Fitting a helical minibinder to a Thermofilum toxin-family protein

A surface that mixes charged and oily groups poses an awkward chemical problem. A binder has to cover the nonpolar patches without stranding nearby charges away from water. The site here was such a surface, made of helices and loops on a Thermofilum nucleotidyl transferase of the AbiEii/AbiGii toxin family.

Target sequence: MLKPISVRLDEPLYGIPIVYLWGLDLKEALAEKLRAFYVRKSPRDLYDAWFLIHRGISIDLGLLEAKLQFYNLSFSTEEFFSAVTQIEDSWRAEMEPLIIGSLPSISEVKNTFLQVLGK

Starting binder, an 80-residue helical miniprotein: QYYRLFREMKKLLKKSGNPELSEMAQEQFVIYSAAADYIDPNFDPEDREAAREELDRRFEKQMDILFELVEKEIEEQEAQ

Backbone model:
Amino acid sequence: MLKPISVRLDEPLYGIPIVYLWGLDLKEALAEKLRAFYVRKSPRDLYDAWFLIHRGISIDLGLLEAKLQFYNLSFSTEEFFSAVTQIEDSWRAEMEPLIIGSLPSISEVKNTFLQVLGK
Amino acid sequence: QYYRLFREMKKLLKKSGNPELSEMAQEQFVIYSAAADYIDPNFDPEDREAAREELDRRFEKQMDILFELVEKEIEEQEAQ
């Protein structure tokens, strides 16, 4: 079961029409990327989640918990930031060839998640 | 397909130098990656290939539009 999604673009800028990518709401995409990062610890997944947050998408913790329950896991902010620490040293080398545009520093990414997940 | 489109778009966007177009392109690759990751755990095995083909078809259409936009931007810069 898939929902049509409205891809949020800066739509009037160059006349690009809103184009639906099949089957994915952006809140679902963010939860999927956070689940993927939590499970497999790929820097790309962290970047993708950061990118969506930077574009204004809010984390739905209930949805994230539901996705993690499929893997018999629950969300821990401590474990999340432990995973971020594990990939810090490889962040630039792994991510630079995968990005069009500017790559944020790992410190900037970490600070974003401290703000949206922390106290 | 993905890597070919990524490589070609990145080359064009380096020529354009327009950060807004670069961000729009990057957004499409992020969304595609998330949609591709969504398919395996959320579709029955018999539906996954069809879902992937439809995702790829839609992604290619979106990329064609974006390539045209970036090329138009480059042409306008060169006409100055």

All structures and effects on binding described here came from computation rather than measurement. A script chose the changes, and each variant was compared with the parent sequence, meaning the best design up to that point. Changed residues always belong to the binder, and the partners they touch belong to the target.

The first variant combined Gln26Leu and Phe29Met in the binder's second helix. Gln26 had rested against target Tyr47, Phe51 and Ile99 and hydrogen-bonded to the Ile100 backbone, while Phe29 lay on Ile100. The pair was computed to be strongly unfavorable. The binder shifted, and although Met29 still reached Ile100, Leu26 kept only Phe51. A branched leucine may have been unable to span the target's helix and loop as glutamine had.

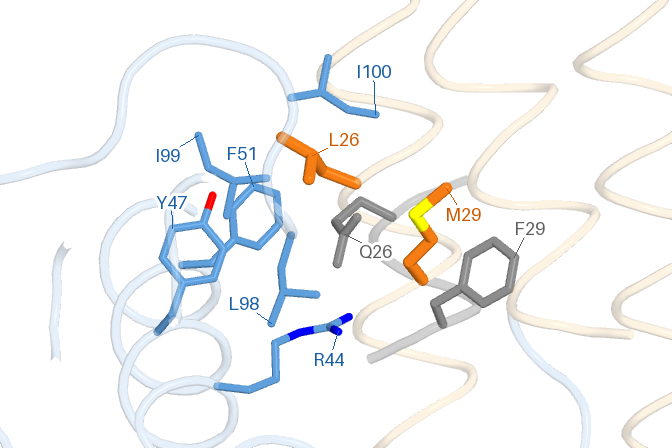
Gln26Leu and Phe29Met near target Tyr47, Phe51, Ile99 and Ile100, with old side chains in gray, new ones in orange and target residues in blue. Dashes in these pictures mark polar contacts in a single prediction; the text goes by what most predictions agree on, which may be fewer bonds.

Next came Glu27Ser and Ala34Leu. Glu27 had touched target Phe51 and formed a salt bridge with Arg55, and Ala34 sat against Ala29 and Lys33. The computed effect was neutral. In a shifted pose, Ser27 hydrogen-bonded to Arg55 and Leu34 reached Leu52, which binder Val30 no longer touched. Gains and losses apparently balanced.

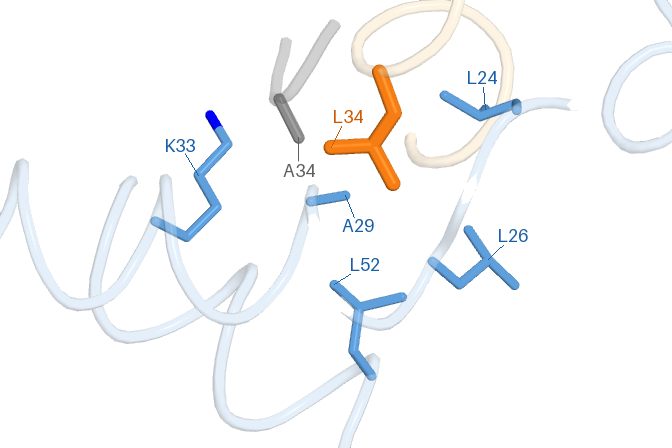
Ala34Leu with target Ala29, Lys33 and Leu52.

Tyr2Phe, Ala25Lys and Glu54Asp altered each of the binder's helices. Tyr2 had hydrogen-bonded to target Arg44, Ala25 grazed Ile100, and Glu54 lay against Trp22. Together they were computed to be strongly unfavorable. Phe2 and Asp54 found no stable partners, Lys25 sat near the positive Arg44, and the binder moved. Removing that arginine's partner while bringing a like charge close was a plausible cause.

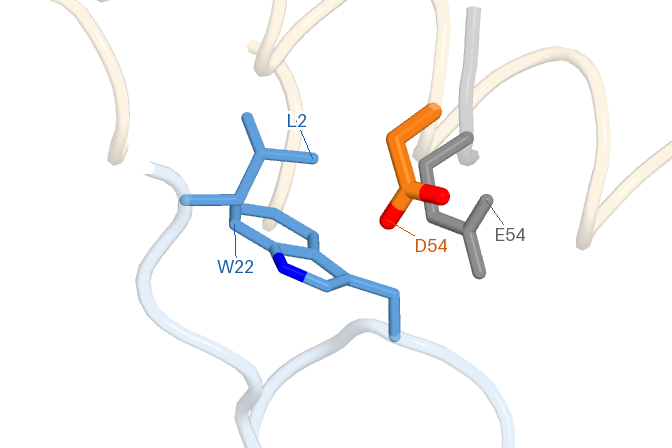
Glu54Asp with target Leu2 and Trp22.

In the third helix, Arg58Ala was paired with Leu69Met. Arg58 had rested on target Leu21 and Trp22, while Leu69 only brushed Ile16. This variant was computed to be strongly unfavorable. The binder could no longer be placed with confidence, so there were no reliable contacts to explain the loss or assign it to either change.

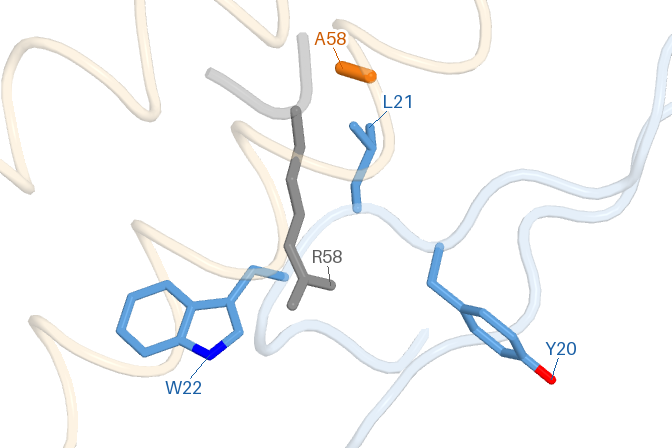
Arg58Ala, laid onto the parent's pose, with target Tyr20, Leu21 and Trp22.

Ile31Leu and Glu54Ala changed residues that had touched target Leu26 and Trp22, respectively. The combination was computed to be neutral. Leu31 made glancing contact with Leu21, Leu26 and Leu52, and Ala54 still met Trp22, suggesting that this contact did not need the glutamate's charge.

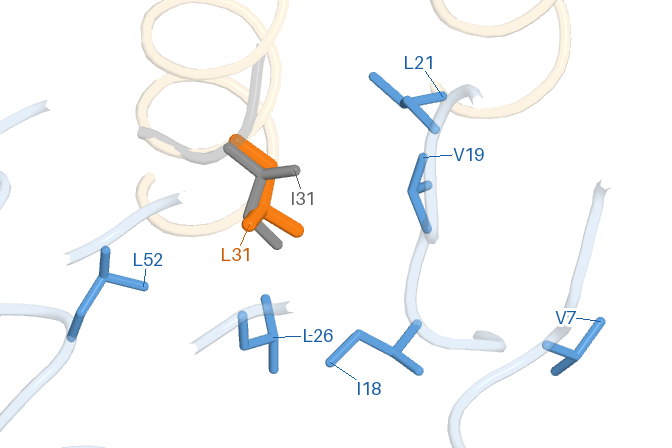
Ile31Leu among target Leu21, Leu26 and Leu52.

Another variant carried Met24Ile and Val30Ala. Met24 had lain against target Ile16, and Val30 nestled among Asp48, Phe51 and Leu52. The result was computed to be unfavorable. Ile24 had no lasting contact, and Ala30 retained only Asp48. Trimming valine to a methyl group probably left the oily patch at Phe51 and Leu52 underfilled.

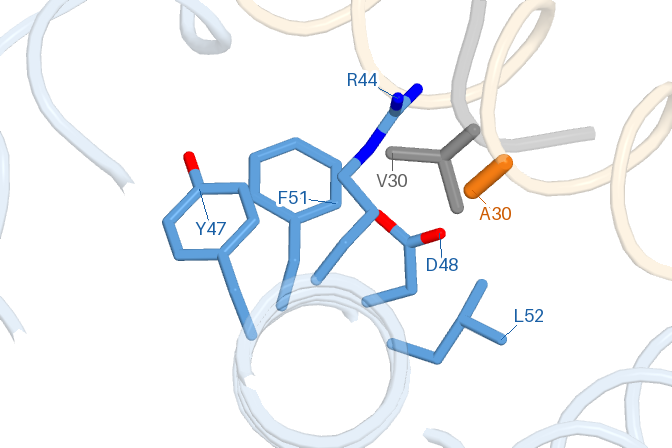
Val30Ala with target Asp48, Phe51 and Leu52.

Gln26Phe, Val30Trp and Ile65Leu followed. Gln26 and Val30 had both leaned on target Phe51 and its neighbors, and Ile65 touched Pro17. The set was computed to be strongly unfavorable, and no trustworthy placement of the binder emerged. Large rings a helical turn apart may have overcrowded the interface, though no dependable contacts were available to confirm that.

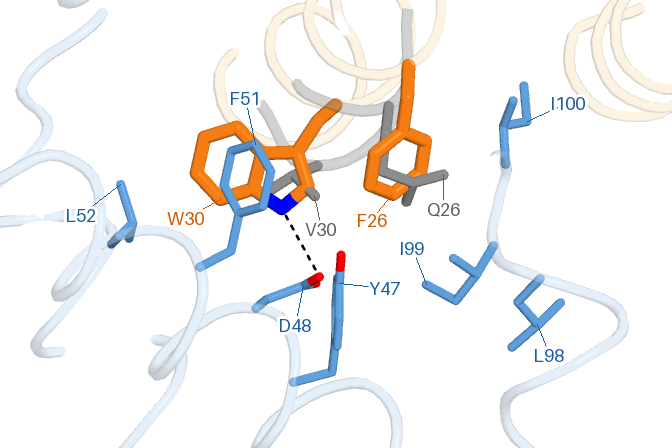
Gln26Phe and Val30Trp with target Tyr47, Asp48, Phe51, Leu52 and Ile100.

Leu13Ala and Glu27Asp each shortened a side chain. Leu13 had covered part of target Ile100, and Glu27 engaged Phe51 and Arg55. These changes were computed to be unfavorable. Ala13 scarcely reached Ile100. Asp27 kept the salt bridge, but the binder shifted and its Asp37 parted from target Arg40. Thinner cover on Ile100 or the shorter reach to Arg55 could have been responsible.

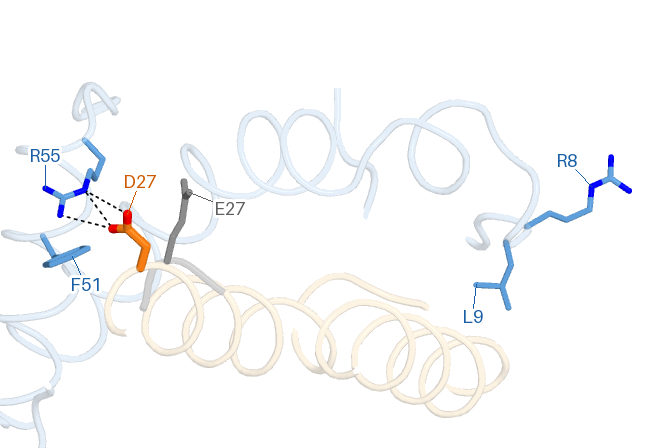
Glu27Asp with target Phe51 and Arg55.

Phe43Met, in a binder loop, was tried with Arg58Leu. Phe43 had skimmed target Trp22, and Arg58 lay on Leu21 and Trp22. Their computed effect was neutral. Met43 picked up target Leu2, while Leu58 only grazed Trp22. The arginine therefore looked replaceable, at least alongside this new contact.

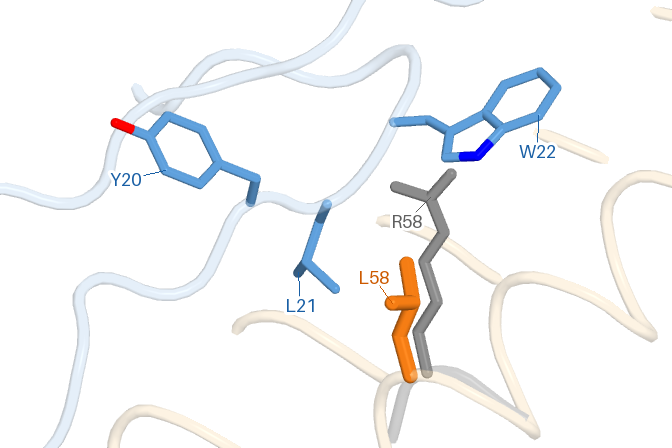
Arg58Leu with target Tyr20, Leu21 and Trp22.

Glu27Leu and Ala35Ser came next. Glu27 had been the partner of target Phe51 and Arg55, and Ala35 lightly touched Leu24. The pair was computed to be favorable and became the parent sequence. In a shifted pose, Leu27 contacted Val7, Leu21, Phe51 and Arg55, and Ser35 hydrogen-bonded to the Leu24 backbone. Broader nonpolar contact and the new hydrogen bond may have outweighed the loss of salt bridges here and between binder Asp37 and target Lys33.

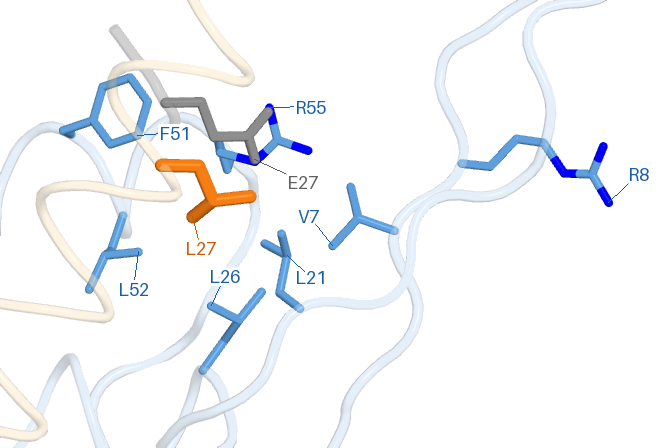
Glu27Leu among target Val7, Leu21, Phe51 and Arg55.

On this parent, Glu20Lys was combined with the reversion Ser35Ala. Glu20 had touched target Pro12, and Ser35 held the Leu24 backbone. The variant was computed to be neutral. Lys20 lay against Glu11 without a salt bridge, and Ala35 gave up the hydrogen bond. Unless the lysine compensated, this pointed to Leu27 as the main source of the preceding gain.

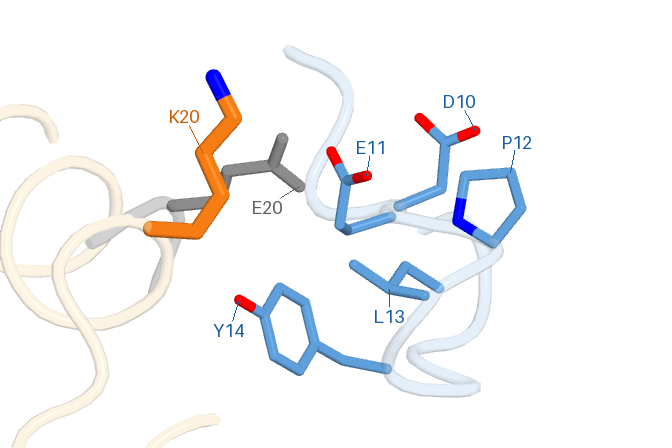
Glu20Lys beside target Glu11, Pro12 and Tyr14.

Leu21Thr and Gln62Ile were then tested. Binder Leu21 had brushed target Leu9 and Leu13, and Gln62 rested on the target's own Leu21. Computation found the pair unfavorable. Thr21 had no steady partner, while Ile62 touched Tyr20 and Leu21, and binder Leu27 lost target Leu21. The contacts offered no clear explanation, though threonine is a poorer helix former than leucine.

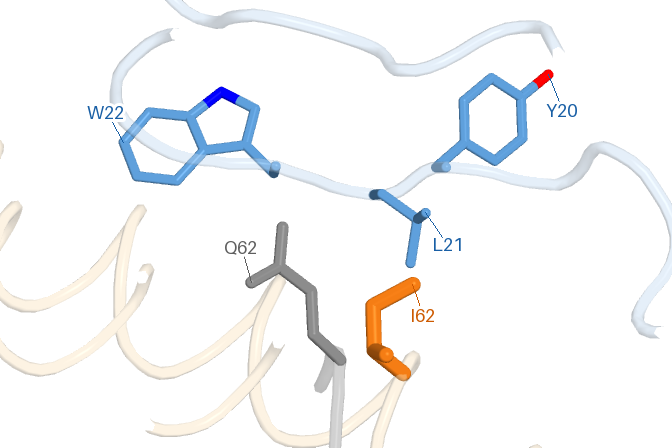
Gln62Ile with target Tyr20, Leu21 and Trp22.

Gln26Met, Ile31Leu and Gln62Ser arrived together. Gln26 had touched target Tyr47 and Phe51 and bonded to the Ile100 backbone, Ile31 met Leu21, Gly23 and Leu26, and Gln62 met Leu21. The trio was computed to be favorable, and all were carried forward. Met26 spanned Tyr47, Phe51, Ile99 and Ile100, Leu31 kept Leu21 and Leu26, and Ser62 made only faint contacts. Binder Met9 regained Ile100, and Asp37 recovered its bridge to Lys33. Methionine's flexible, unbranched chain seemed to suit the site, but its share of the gain was not isolated.

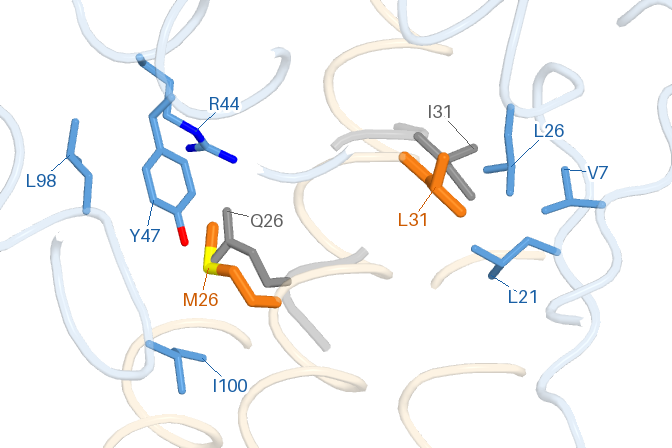
Gln26Met and Ile31Leu with target Leu21, Leu26, Tyr47 and Ile100.

Glu20Lys was tried again, now with Pro41Ala. In this parent, Glu20 lay on target Leu13, and Pro41 grazed Glu32 and Phe70. The changes were computed to be favorable and gave a new parent sequence. Lys20 formed a salt bridge with Glu11 and touched Tyr14. Ala41 only skimmed Glu32 and Arg35, but binder Asn42 gained a hydrogen bond to Glu32, and Ser33 one to Asp48. Since the lysine had brought no gain in its earlier pairing, removing proline's constraint on the helix may have contributed.

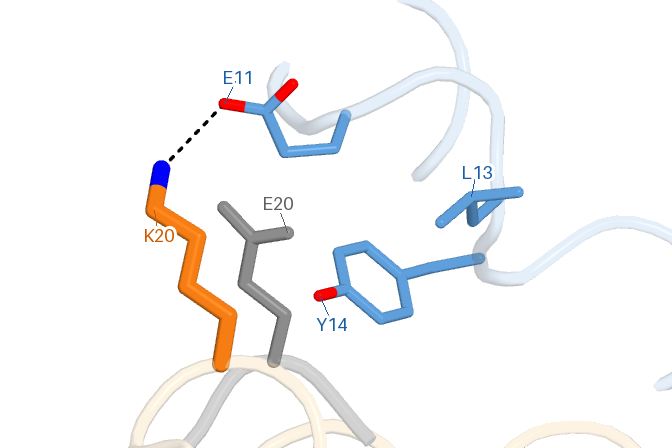
Glu20Lys with target Glu11, Leu13 and Tyr14.

Ser22Asp accompanied the reversion Met26Gln. Ser22 had just reached target Ile100, and Met26 stretched from Tyr47 and Phe51 to Ile99 and Ile100. The computed outcome was neutral. Asp22 settled against Ile100 and Gly101, and Gln26 restored its backbone hydrogen bond, while binder Lys20 lost Glu11. Position 26 appeared to accept a long, slender side chain whether its tip was polar or not.

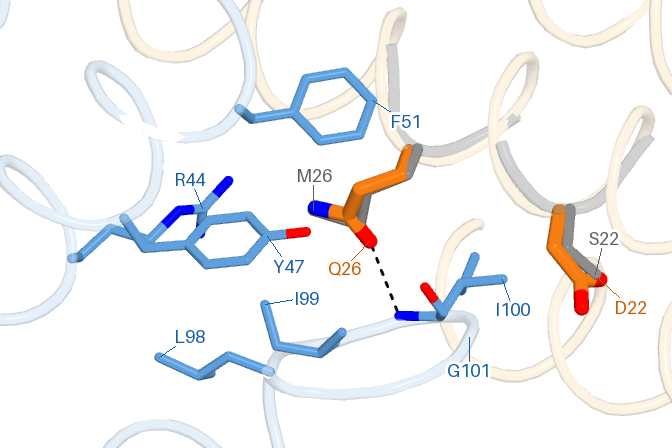
Met26Gln and Ser22Asp with target Tyr47, Phe51, Ile99, Ile100 and Gly101.

Leu27Ile, Val30Gln and Asp37Glu ran along the second helix. Leu27 had contacted target Phe51 and Arg55, Val30 sat among Asp48, Phe51 and Leu52, and Asp37 bridged Lys33 and Arg40 close to Asp45. This set was computed to be strongly unfavorable. Ile27 kept the same partners, but Gln30 lost Leu52 while hydrogen-bonding to Asp48. Glu37 kept Arg40, lost Lys33 and lay near the negative Glu32 as well as Asp45. Both a polar group on an oily patch and a misplaced charge were likely costs.

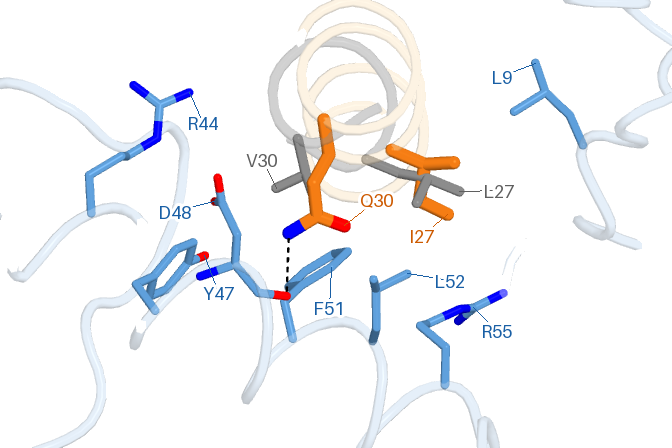
Val30Gln and Leu27Ile with target Asp48, Phe51, Leu52 and Arg55.

Leu27His and Arg58Val replaced the leucine on target Phe51 and Arg55 and the arginine on Trp22. They were computed to be neutral. His27 held on to Phe51, and Val58 lightly touched Leu21 and Trp22. Position 27 thus seemed not to require a strictly nonpolar residue.

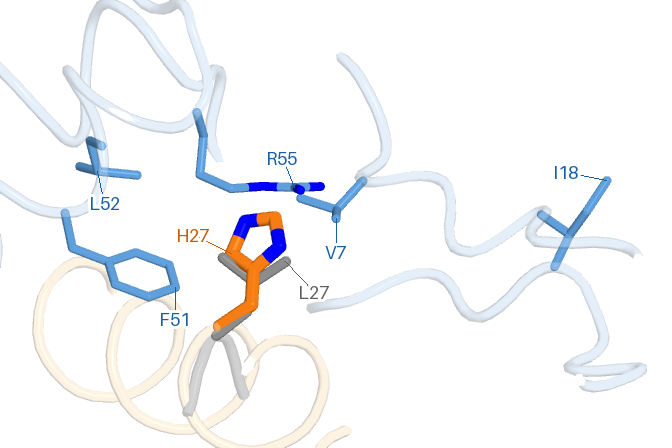
Leu27His with target Phe51, Leu52 and Arg55.

Tyr2Arg was paired with Asp37Glu. Tyr2 had hydrogen-bonded to target Arg44, and Asp37 linked Lys33 and Arg40. The combination was computed to be strongly unfavorable. Arg2 found no stable partner, and Glu37 again kept Arg40 but missed Lys33, pressing against Glu32. Binder Ser33 and Asn42 lost their hydrogen bonds to Asp48 and Glu32. The extra methylene may have disturbed this polar network, although losing the tyrosine could have mattered as much.

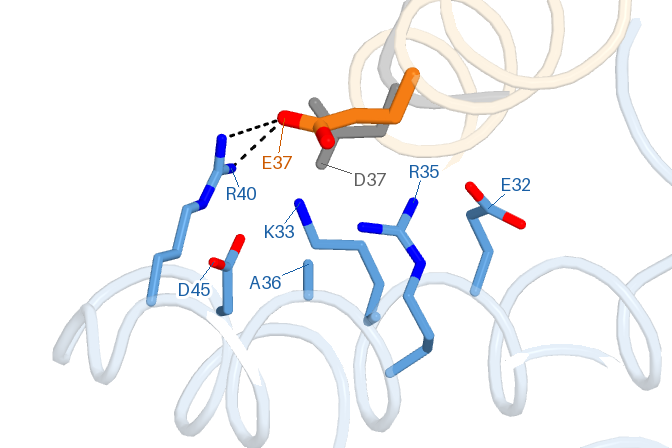
Asp37Glu among target Glu32, Lys33, Arg40 and Asp45.

Lys20Glu, Met24Glu and Arg58Gln made the binder more negative. Lys20 had engaged target Glu11 and Tyr14, Met24 had no consistent partner, and Arg58 lay on Trp22. The net effect was computed to be neutral. Glu20 hydrogen-bonded to Tyr14, Glu24 touched Tyr14 and formed a salt bridge with Arg55, and Gln58 met Leu21 and Trp22, bonding to the latter's backbone. These contacts may have offset the lost bridge to Glu11.

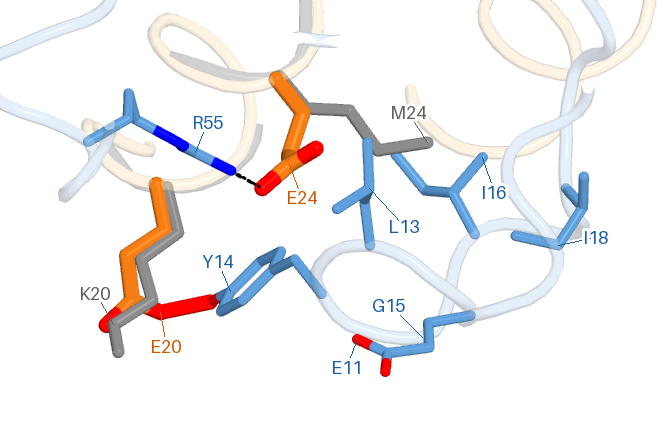
Met24Glu and Lys20Glu with target Glu11, Tyr14 and Arg55.

The best design overall was the parent sequence established by Glu20Lys and Pro41Ala, which also carried Gln26Met, Glu27Leu, Ile31Leu, Ala35Ser and Gln62Ser. It was computed to be far more favorable than the starting binder, with a confidently predicted interface.

Final binder: QYYRLFREMKKLLKKSGNPKLSEMAMLQFVLYSASADYIDANFDPEDREAAREELDRRFEKSMDILFELVEKEIEEQEAQ

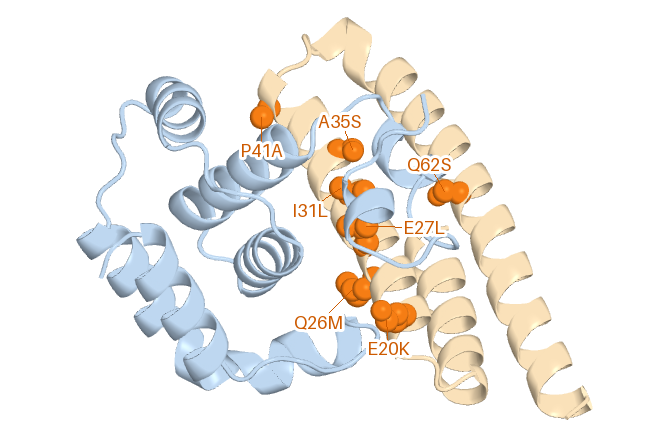
The final complex, with the target in pale blue, the binder in pale orange and the side chains that differ from the start as orange spheres.

The predictions favored a snug nonpolar core. Binder Phe6, Met9, Lys10, Leu13 and Phe29 gathered around the target loop bearing Ile100, with Lys10 bonding to the Ile99 backbone. Between that loop and target Tyr47 and Phe51, position 26 did best with unbranched methionine or glutamine. Position 30 called for a compact hydrophobe like valine against Phe51 and Leu52. Leucine suited position 27, where histidine was also tolerated, while binder Glu23 supplied a negative partner for target Arg55.

Around that core, the predictions favored precise polar contacts: binder Tyr2 on target Arg44, a short aspartate at 37 between target Lys33 and Arg40, and hydrogen bonds from binder Ser33 and Asn42 to target Asp48 and Glu32. Positions 20 and 58 were more forgiving. Because changes always came in groups, the warnings remained inferences, but the patterns to avoid were leucine or an aromatic ring at 26, a smaller, bulkier or polar residue at 30, glutamate at 37, and the loss of Tyr2, especially with added positive charge near target Arg44.